# An antibody Fv against a helical face of a bacterial DNA-binding protein

The surface this antibody covers is almost entirely helical, formed by stretches near both ends of the target sequence. Charged side chains mingle there with leucines, alanines and a phenylalanine. The target is a DNA-binding protein from Acidobacteriota, or possibly one domain of it.

Target sequence: MNPAADWLKQAERDLAAASDSAANGHHEWAAFQAQQCAEKAVKALVQALHGTVLGHAITEILRGLPTSVPVPATLFDNAYELDKVYVMGCYRNEFASGWPADYFTEKTSRELFAHAKQVLEFCRSQIP

Starting heavy and light variable domains: VH: QVQLQQSGAELVKPGASVKLSCKASGYTFTKHSMYWVKQRPGQGLEWIGEIFTFSGATNFNEKFKSKATLTVDKSSSTAYMQLSSLTSEDSAVYYCTRYGNYFYWGQGTLVTVSA VL: DIQMTQSPASLSVSVGETVTITCRASENINNALAWYQQKQGKSPQLLVYAASNLADGVPSRFSGSGSGTQYSLKINSLQSEDFGSYYCQHYYLYHWTFGGGTKLEIK

A model of the two together, with the target as the first chain:
């Protein structure tokens, strides 16, 4: 069993799904899938380093990594933008689609995709 | 040193399919996405899509989503692109390229679609 | 998609001259911009990445500059081996877009 590999595969699939959702005009789903990609990527890295995931915020997980992991300062900016997507979920209707379409535009989904891709690429580079 | 070795030129008939290959060496294949680019004479360069080499998941330019199929064989460190339902518009040089901290390009594969 | 407008489309210049090629992006691309040289029949060769970082082995007479939506490639003291086509490319979001190209001819 390789939990880090399983998380990483799912992260990549989530990012591909975000691209598909954005192409179909479903920018709220693209935003959610981008956030899921990045969350799974950092969990994969923690698992590969034999750590324990504490909390749900991508920024908190990155701060908890060993100092030997060279996290770029700009990655925290990327993670911060993705964490906003999780917070916005606290306002959604539990019986609706999950994310109000009004919150997310094509520009927003493109930017969140780019943030998630940078988090994913960093995590892939650090996993042995 | 990073190398991307592409398959040889193809002469094919309209309506057929072709499968191009890109063999990677000099790096860990699954740590970097593979990208594909089309170049027609006088038309410049167009991005076709990206394949995540670890999972096989893909991300496409919508223009090419129904034209191109991207796959990988991790055991041979080889990426593939299949082009279907060929027309004269598909006659071009096709490049594979890897982006990480740096850009590396294959030598290109010429595809000529001719009746 | 972010559009890249590259100019000029062609240039005819003498060895020793200085040339500047420009690219304008339709949106901020946050310095995620590369420049390539392409000789006829060859693959693109990277000159500059991240707007201003010279690629390995590229002569110092090449330089990239710019930010936001406006970027330039400058070639000082042009050499005869510098003829060919030049392209800019952004890699900022989930699509890549290339400039239309500049053909550099040596008189």
């Amino acid at each position: 069993m390789n939990p880090a590999a399983d998380w990483l595969k799912q992260a990549e699939r989530d990012l591909a799904a975000a691209s598909d959702s954005a192409a179909n005009g479903h920018h709220e789903w693209a935003a959610f899938q981008a956030q899921q990609c990045a969350e799974k990527a950092v969990k994969a890295l923690v698992q590969a380093l034999h750590g324990t995931v504490l909390g749900h915020a991508i920024t908190e997980i990155l701060r908890g990594l060993p100092t030997s992991v060279p996290v770029p300062a700009t990655l925290f900016d990327n993670a911060y933008e993705l964490d906003k997507v999780y917070v916005m979920g606290c306002y959604r209707n539990e019986f609706a689609s999950g994310w109000p379409a009004d919150y997310f535009t094509e520009k927003t989904s493109r930017e969140l995709f780019a943030h998630a891709k940078q988090v994913l690429e960093f995590c892939r580079s650090q996993i042995p | 040193q990073v190398q991307l070795q592409q398959s040889g030129a193809e002469l094919v008939k309209p309506g057929a399919s072709v499968k191009l290959s890109c063999k990677a060496s000099g790096y860990t294949f699954t740590k970097h996405s593979m990208y594909w680019v089309k170049q027609r004479p006088g038309q410049g360069l167009e991005w076709i899509g990206e394949i995540f080499t670890f999972s096989g998941a893909t991300n496409f330019n919508e223009k090419f989503k129904s034209k191109a199929t991207l796959t990988v064989d991790k055991s041979s460190s080889t990426a593939y692109m299949q082009l279907s339902s060929l027309t004269s518009e598909d006659s071009a040089v096709y490049y594979c390229t890897r982006y990480g901290n740096y850009f590396y390009w294959g030598q290109g594969t010429l595809v000529t679609v001719s009746a | 998609d972010i559009q890249m407008t590259q100019s000029p489309a062609s240039l005819s210049v003498s060895v020793g001259e200085t040339v500047t090629i420009t690219c304008r992006a339709s949106e901020n691309i946050n310095n995620a911009l590369a420049w390539y040289q392409q000789k006829q029949g060859k693959s693109p060769q990277l000159l500059v990445y991240a707007a201003s970082n010279l690629a390995d082995g590229v002569p110092s007479r090449f330089s990239g500059s710019g930010s936001g939506t406006q970027y330039s490639l400058k070639i000082n003291s042009l050499q005869s081996e510098d003829f060919g086509s030049y392209y800019c490319q952004h890699y900022y979001l989930y699509h890549w877009t290339f400039g239309g190209g500049t053909k550099l001819e040596i008189k």

Residues are numbered sequentially along each chain, without an antibody numbering scheme. Every structure here, and every gain, loss or tie, is a computational estimate rather than a measurement. Each variant is compared with the running best, initially the starting design.

## Heavy F to Y at position 54

Changing F to Y at heavy position 54, in CDR-H2, is predicted to diminish binding. The phenylalanine rests against target A5, L8 and K9. Tyrosine's added hydroxyl may suit this largely nonpolar patch poorly, although the variant yields no reliable pose to show it.

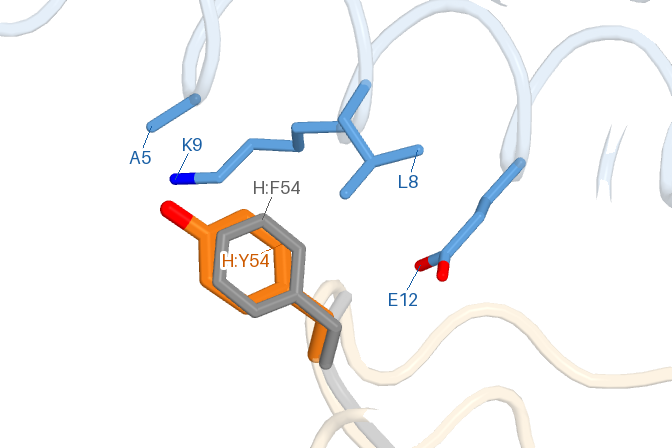
Heavy F to Y at position 54 beside target A5, L8, K9 and E12, with the old side chain gray, the new one orange and target residues blue. Each close-up shows one of several predicted models, with close polar atoms joined by dashes; some don't hold up in repeat predictions, and the text doesn't count them.

## Heavy Y to G at position 35

With Y to G at heavy position 35, in CDR-H1, predicted affinity is far lower. The tyrosine hydrogen-bonds to target K117. Glycine has no side chain to supply that bond or fill the space, and the complex cannot be modelled with confidence.

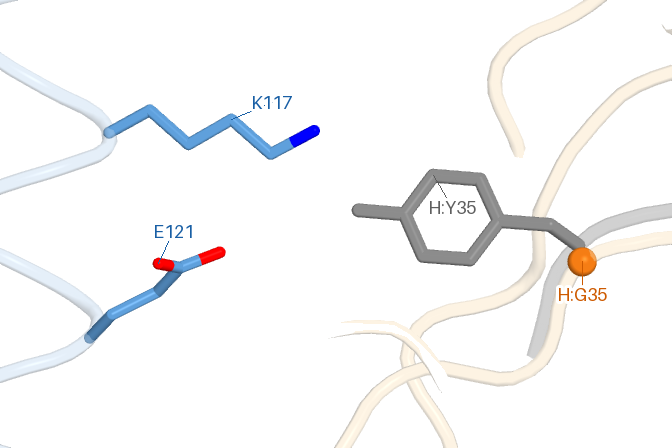
Heavy Y to G at position 35, with target K117 and E121.

## Heavy K to N at position 31

The variant with K to N at heavy position 31, in CDR-H1, scores far below the running best. Lysine donates a hydrogen bond to the backbone of target I127. The shorter, uncharged asparagine may fail to reach it, but its placement is uncertain.

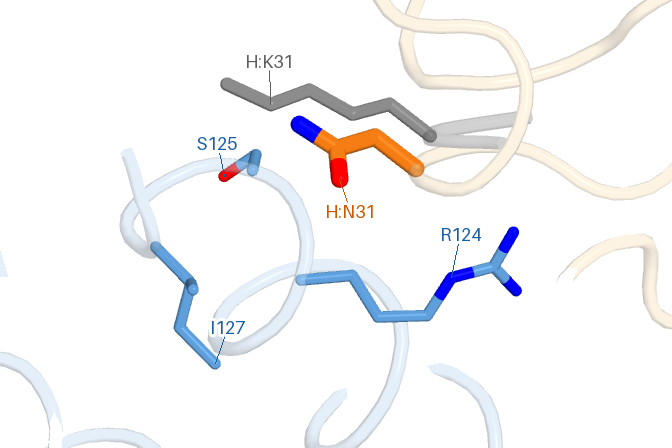
Heavy K to N at position 31, with target R124, S125 and I127.

## Heavy E to Y at position 50

An edit of E to Y at heavy position 50, in CDR-H2, is predicted to diminish binding sharply. The glutamate forms a salt bridge with target K117. No dependable pose emerges with tyrosine, which presumably both forfeits the charge pairing and crowds the lysine.

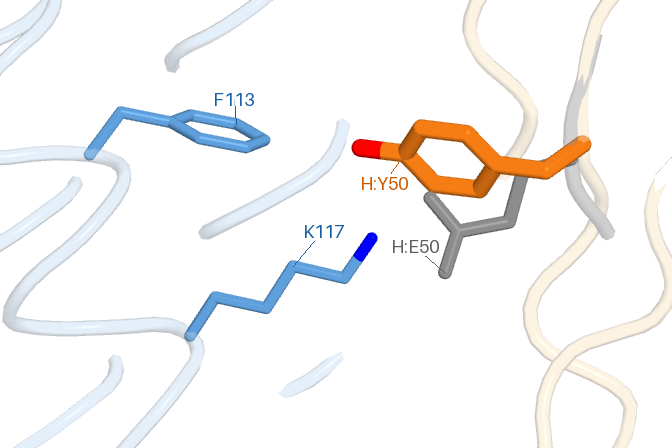
Heavy E to Y at position 50, overlaid on the earlier pose, with target F113 and K117.

## Heavy F to L at position 54

Changing F to L at heavy position 54 is predicted to boost binding. Leucine gives up the ring's contact with target A5 but keeps L8 and K9, while neighbouring heavy S55 gains contact with target R13. Together with the tyrosine result, this suggests that a compact, nonpolar side chain lets the loop settle better. This variant becomes the running best.

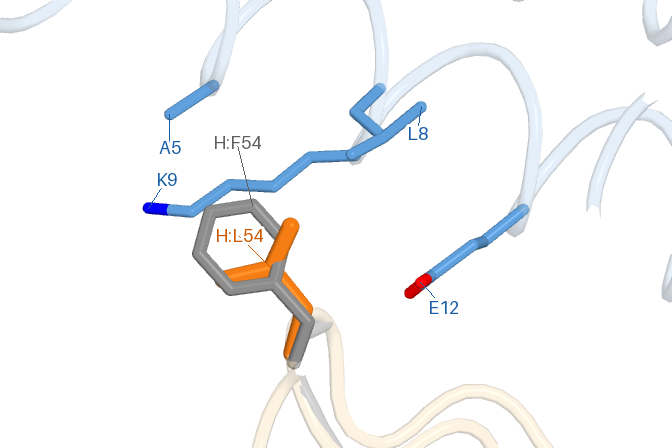
Heavy F to L at position 54, with target A5, L8, K9 and E12.

## Heavy S to D at position 55

Predicted affinity is much lower with S to D at heavy position 55, in CDR-H2. Serine lies against target K9, E12 and R13, hydrogen-bonding to E12 through both side chain and backbone. Aspartate would replace a hydroxyl donor with a negative charge beside that glutamate, a plausible conflict, though the variant has no trustworthy pose.

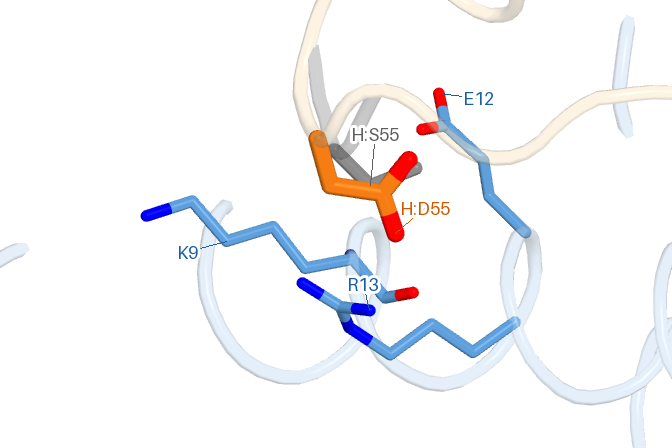
Heavy S to D at position 55, overlaid on the earlier pose, with target K9, E12 and R13.

## Light L to Y at position 93

The variant with L to Y at light position 93, in CDR-L3, scores far above the running best. Leucine only packs against target R110, whereas tyrosine both packs and hydrogen-bonds there, and light Y92 gains contact with target E111. A flat ring with a polar tip probably suits arginine's long stem and charged head. The edit is carried forward alongside heavy L54.

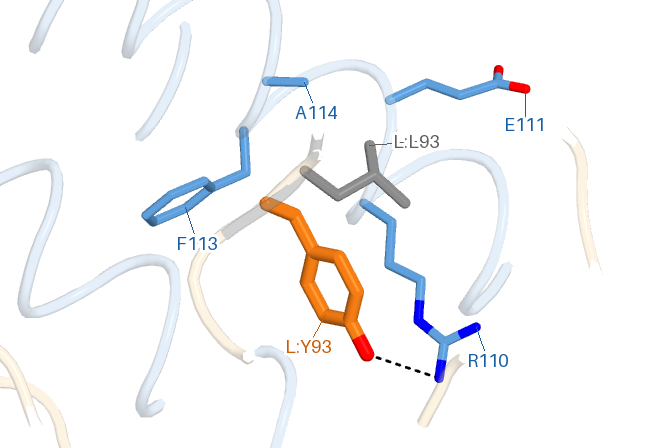
Light L to Y at position 93, with target R110, E111, F113 and A114.

## Light W to Y at position 96

With W to Y at light position 96, in CDR-L3, predicted affinity is lower. Tryptophan makes no persistent target contact, and tyrosine only grazes target K117. Meanwhile light Y94 loses its contact with target A22, so the larger ring may support the loop's shape.

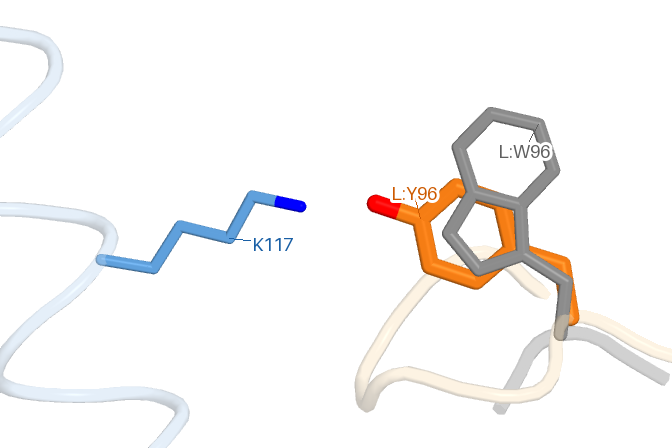
Light W to Y at position 96, with target K117.

## Heavy S to D at position 33

Changing S to D at heavy position 33, in CDR-H1, leaves predicted affinity about level. Serine just brushes target R124. Aspartate forms salt bridges with target K117 and R124 but also approaches the negative E12. Repulsion and the cost of shedding water may offset the attraction, and serine stays.

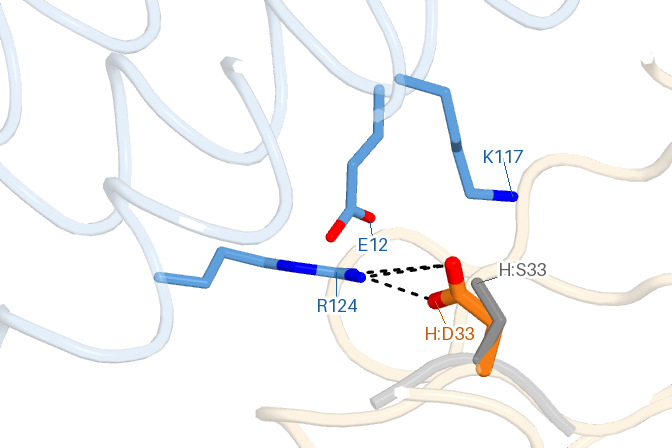
Heavy S to D at position 33, with target E12, K117 and R124.

## Heavy F to E at position 52

An edit of F to E at heavy position 52, in CDR-H2, is predicted to diminish binding greatly. The ring covers target E12, L15 and A16. Glutamate would likely sacrifice that nonpolar packing and repel E12, although no confident arrangement is found for it.

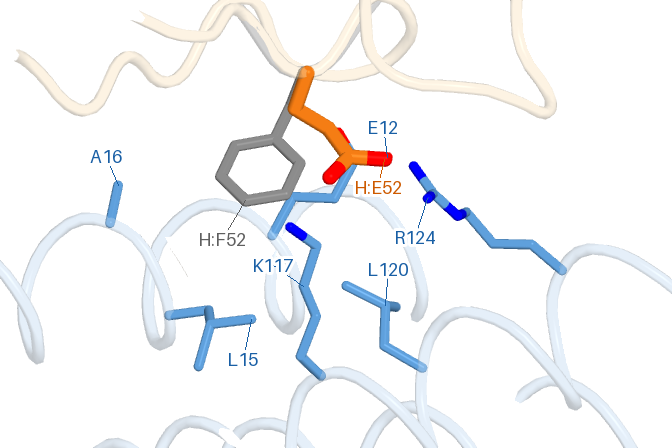
Heavy F to E at position 52, overlaid on the earlier pose, with target E12, L15, A16, K117, L120 and R124.

## Light A to G at position 55

The variant with A to G at light position 55, in CDR-L2, scores about the same as the running best. Neither residue keeps a steady hold on the target, so the missing methyl group seems to matter little. Alanine is retained.

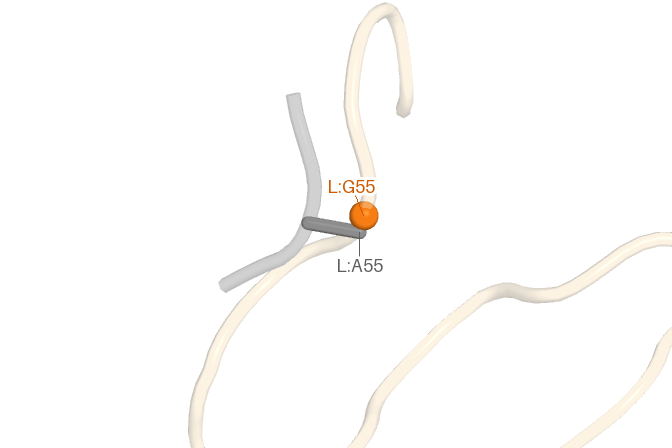
Light A to G at position 55, with no target residue near enough to draw.

## Heavy H to Y at position 32

Predicted affinity is essentially unchanged by H to Y at heavy position 32, in CDR-H1. Both rings only skim target R124, apparently too lightly for their chemistry to count. Histidine stays.

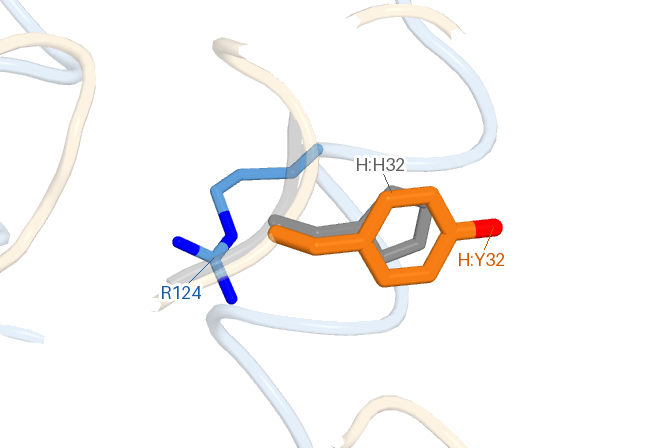
Heavy H to Y at position 32, with target R124.

## Light Y to F at position 92

With Y to F at light position 92, in CDR-L3, the variant scores level with the running best. Phenylalanine preserves the packing against target E111 and A114 and adds R110. The hydroxyl therefore appears dispensable, but the edit is not carried forward.

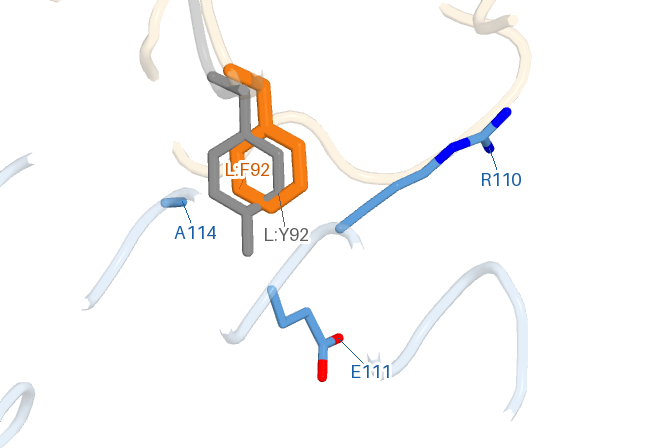
Light Y to F at position 92, with target R110, E111 and A114.

## Heavy Y to S at position 35

Changing Y to S at heavy position 35 is predicted to diminish binding. Serine has a hydroxyl but loses the bond to target K117. Light Y92 also loses contact with target E111, and light Y93 its hydrogen bond to R110. As with glycine, a small residue seems unable to replace tyrosine's reach and bulk.

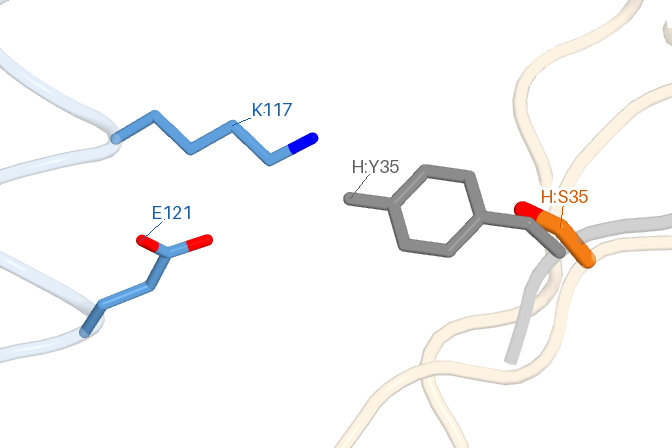
Heavy Y to S at position 35, with target K117 and E121.

## Heavy S to N at position 33

An edit of S to N at heavy position 33 makes little difference to predicted affinity. Asparagine turns serine's glancing contact with target R124 into a hydrogen bond, and heavy F52 gains contact with target L120. As with aspartate, new polar contacts may merely replace bonds to water. Serine is kept.

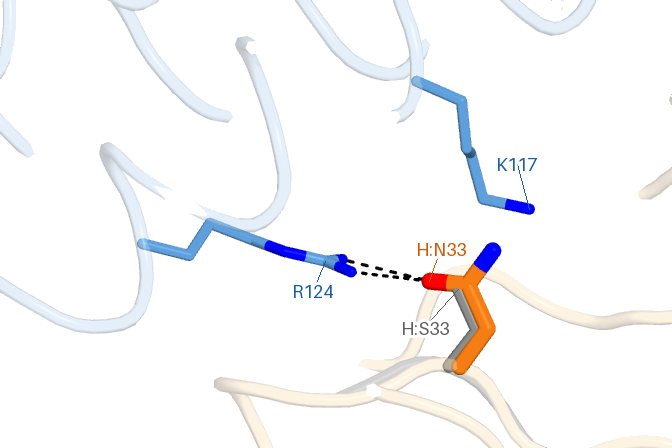
Heavy S to N at position 33, with target K117 and R124.

## Heavy S to P at position 55

The variant with S to P at heavy position 55 scores far below the running best. Proline still touches target E12 and R13 and gains a backbone hydrogen bond to R13, but loses the K9 contact and the bonds to E12. It has neither a hydroxyl nor a backbone NH, so this result, like aspartate's, points to the value of donating hydrogen bonds to E12.

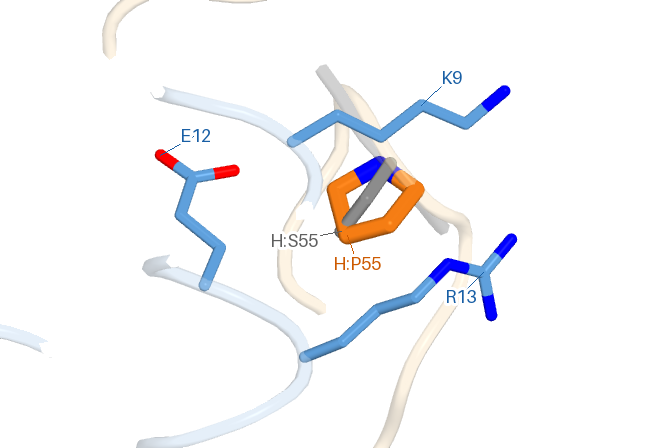
Heavy S to P at position 55, with target K9, E12 and R13.

## What the target wants from a binder

The best design overall carries F to L at heavy position 54 and L to Y at light position 93. Its predicted affinity is far higher than that of the start, and its interface is modelled with confidence.

Final sequences: VH: QVQLQQSGAELVKPGASVKLSCKASGYTFTKHSMYWVKQRPGQGLEWIGEIFTLSGATNFNEKFKSKATLTVDKSSSTAYMQLSSLTSEDSAVYYCTRYGNYFYWGQGTLVTVSA VL: DIQMTQSPASLSVSVGETVTITCRASENINNALAWYQQKQGKSPQLLVYAASNLADGVPSRFSGSGSGTQYSLKINSLQSEDFGSYYCQHYYYYHWTFGGGTKLEIK

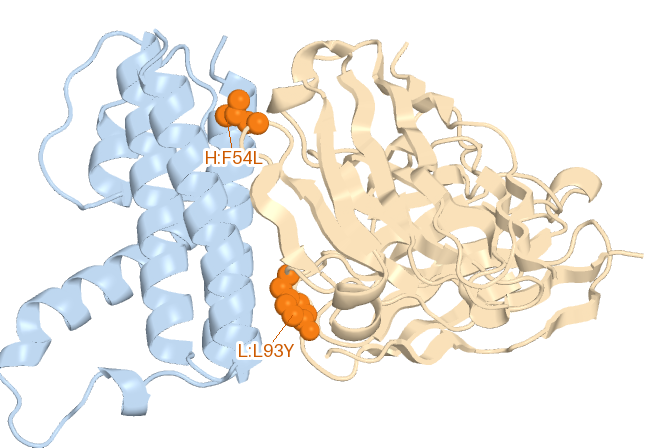
The final complex, with the target pale blue, the binder pale orange and side chains that differ from the start as orange spheres.

Along the target's N-terminal helix, the predictions favor a nonpolar ring at heavy 52, a compact hydrophobic residue at heavy 54 and a small hydrogen-bond donor at heavy 55 facing target E12. Near the C-terminus, they favor heavy Y35 and E50 as partners for target K117, and the long heavy K31 reaching the backbone of target I127.

On the light chain, they favor tyrosine at 93 against target R110, which also pairs with light E27. Either ring tested serves at light 92, and tryptophan is preferred at light 96, probably as loop support.

The predictions argue against acidic residues at heavy 52 or 55, proline at heavy 55, tyrosine at heavy 50 or 54, and shorter side chains at heavy 31 or 35. Heavy 32, heavy 33 and light 55 tolerate the edits tried, and heavy 33 shows that extra contacts alone need not raise predicted affinity.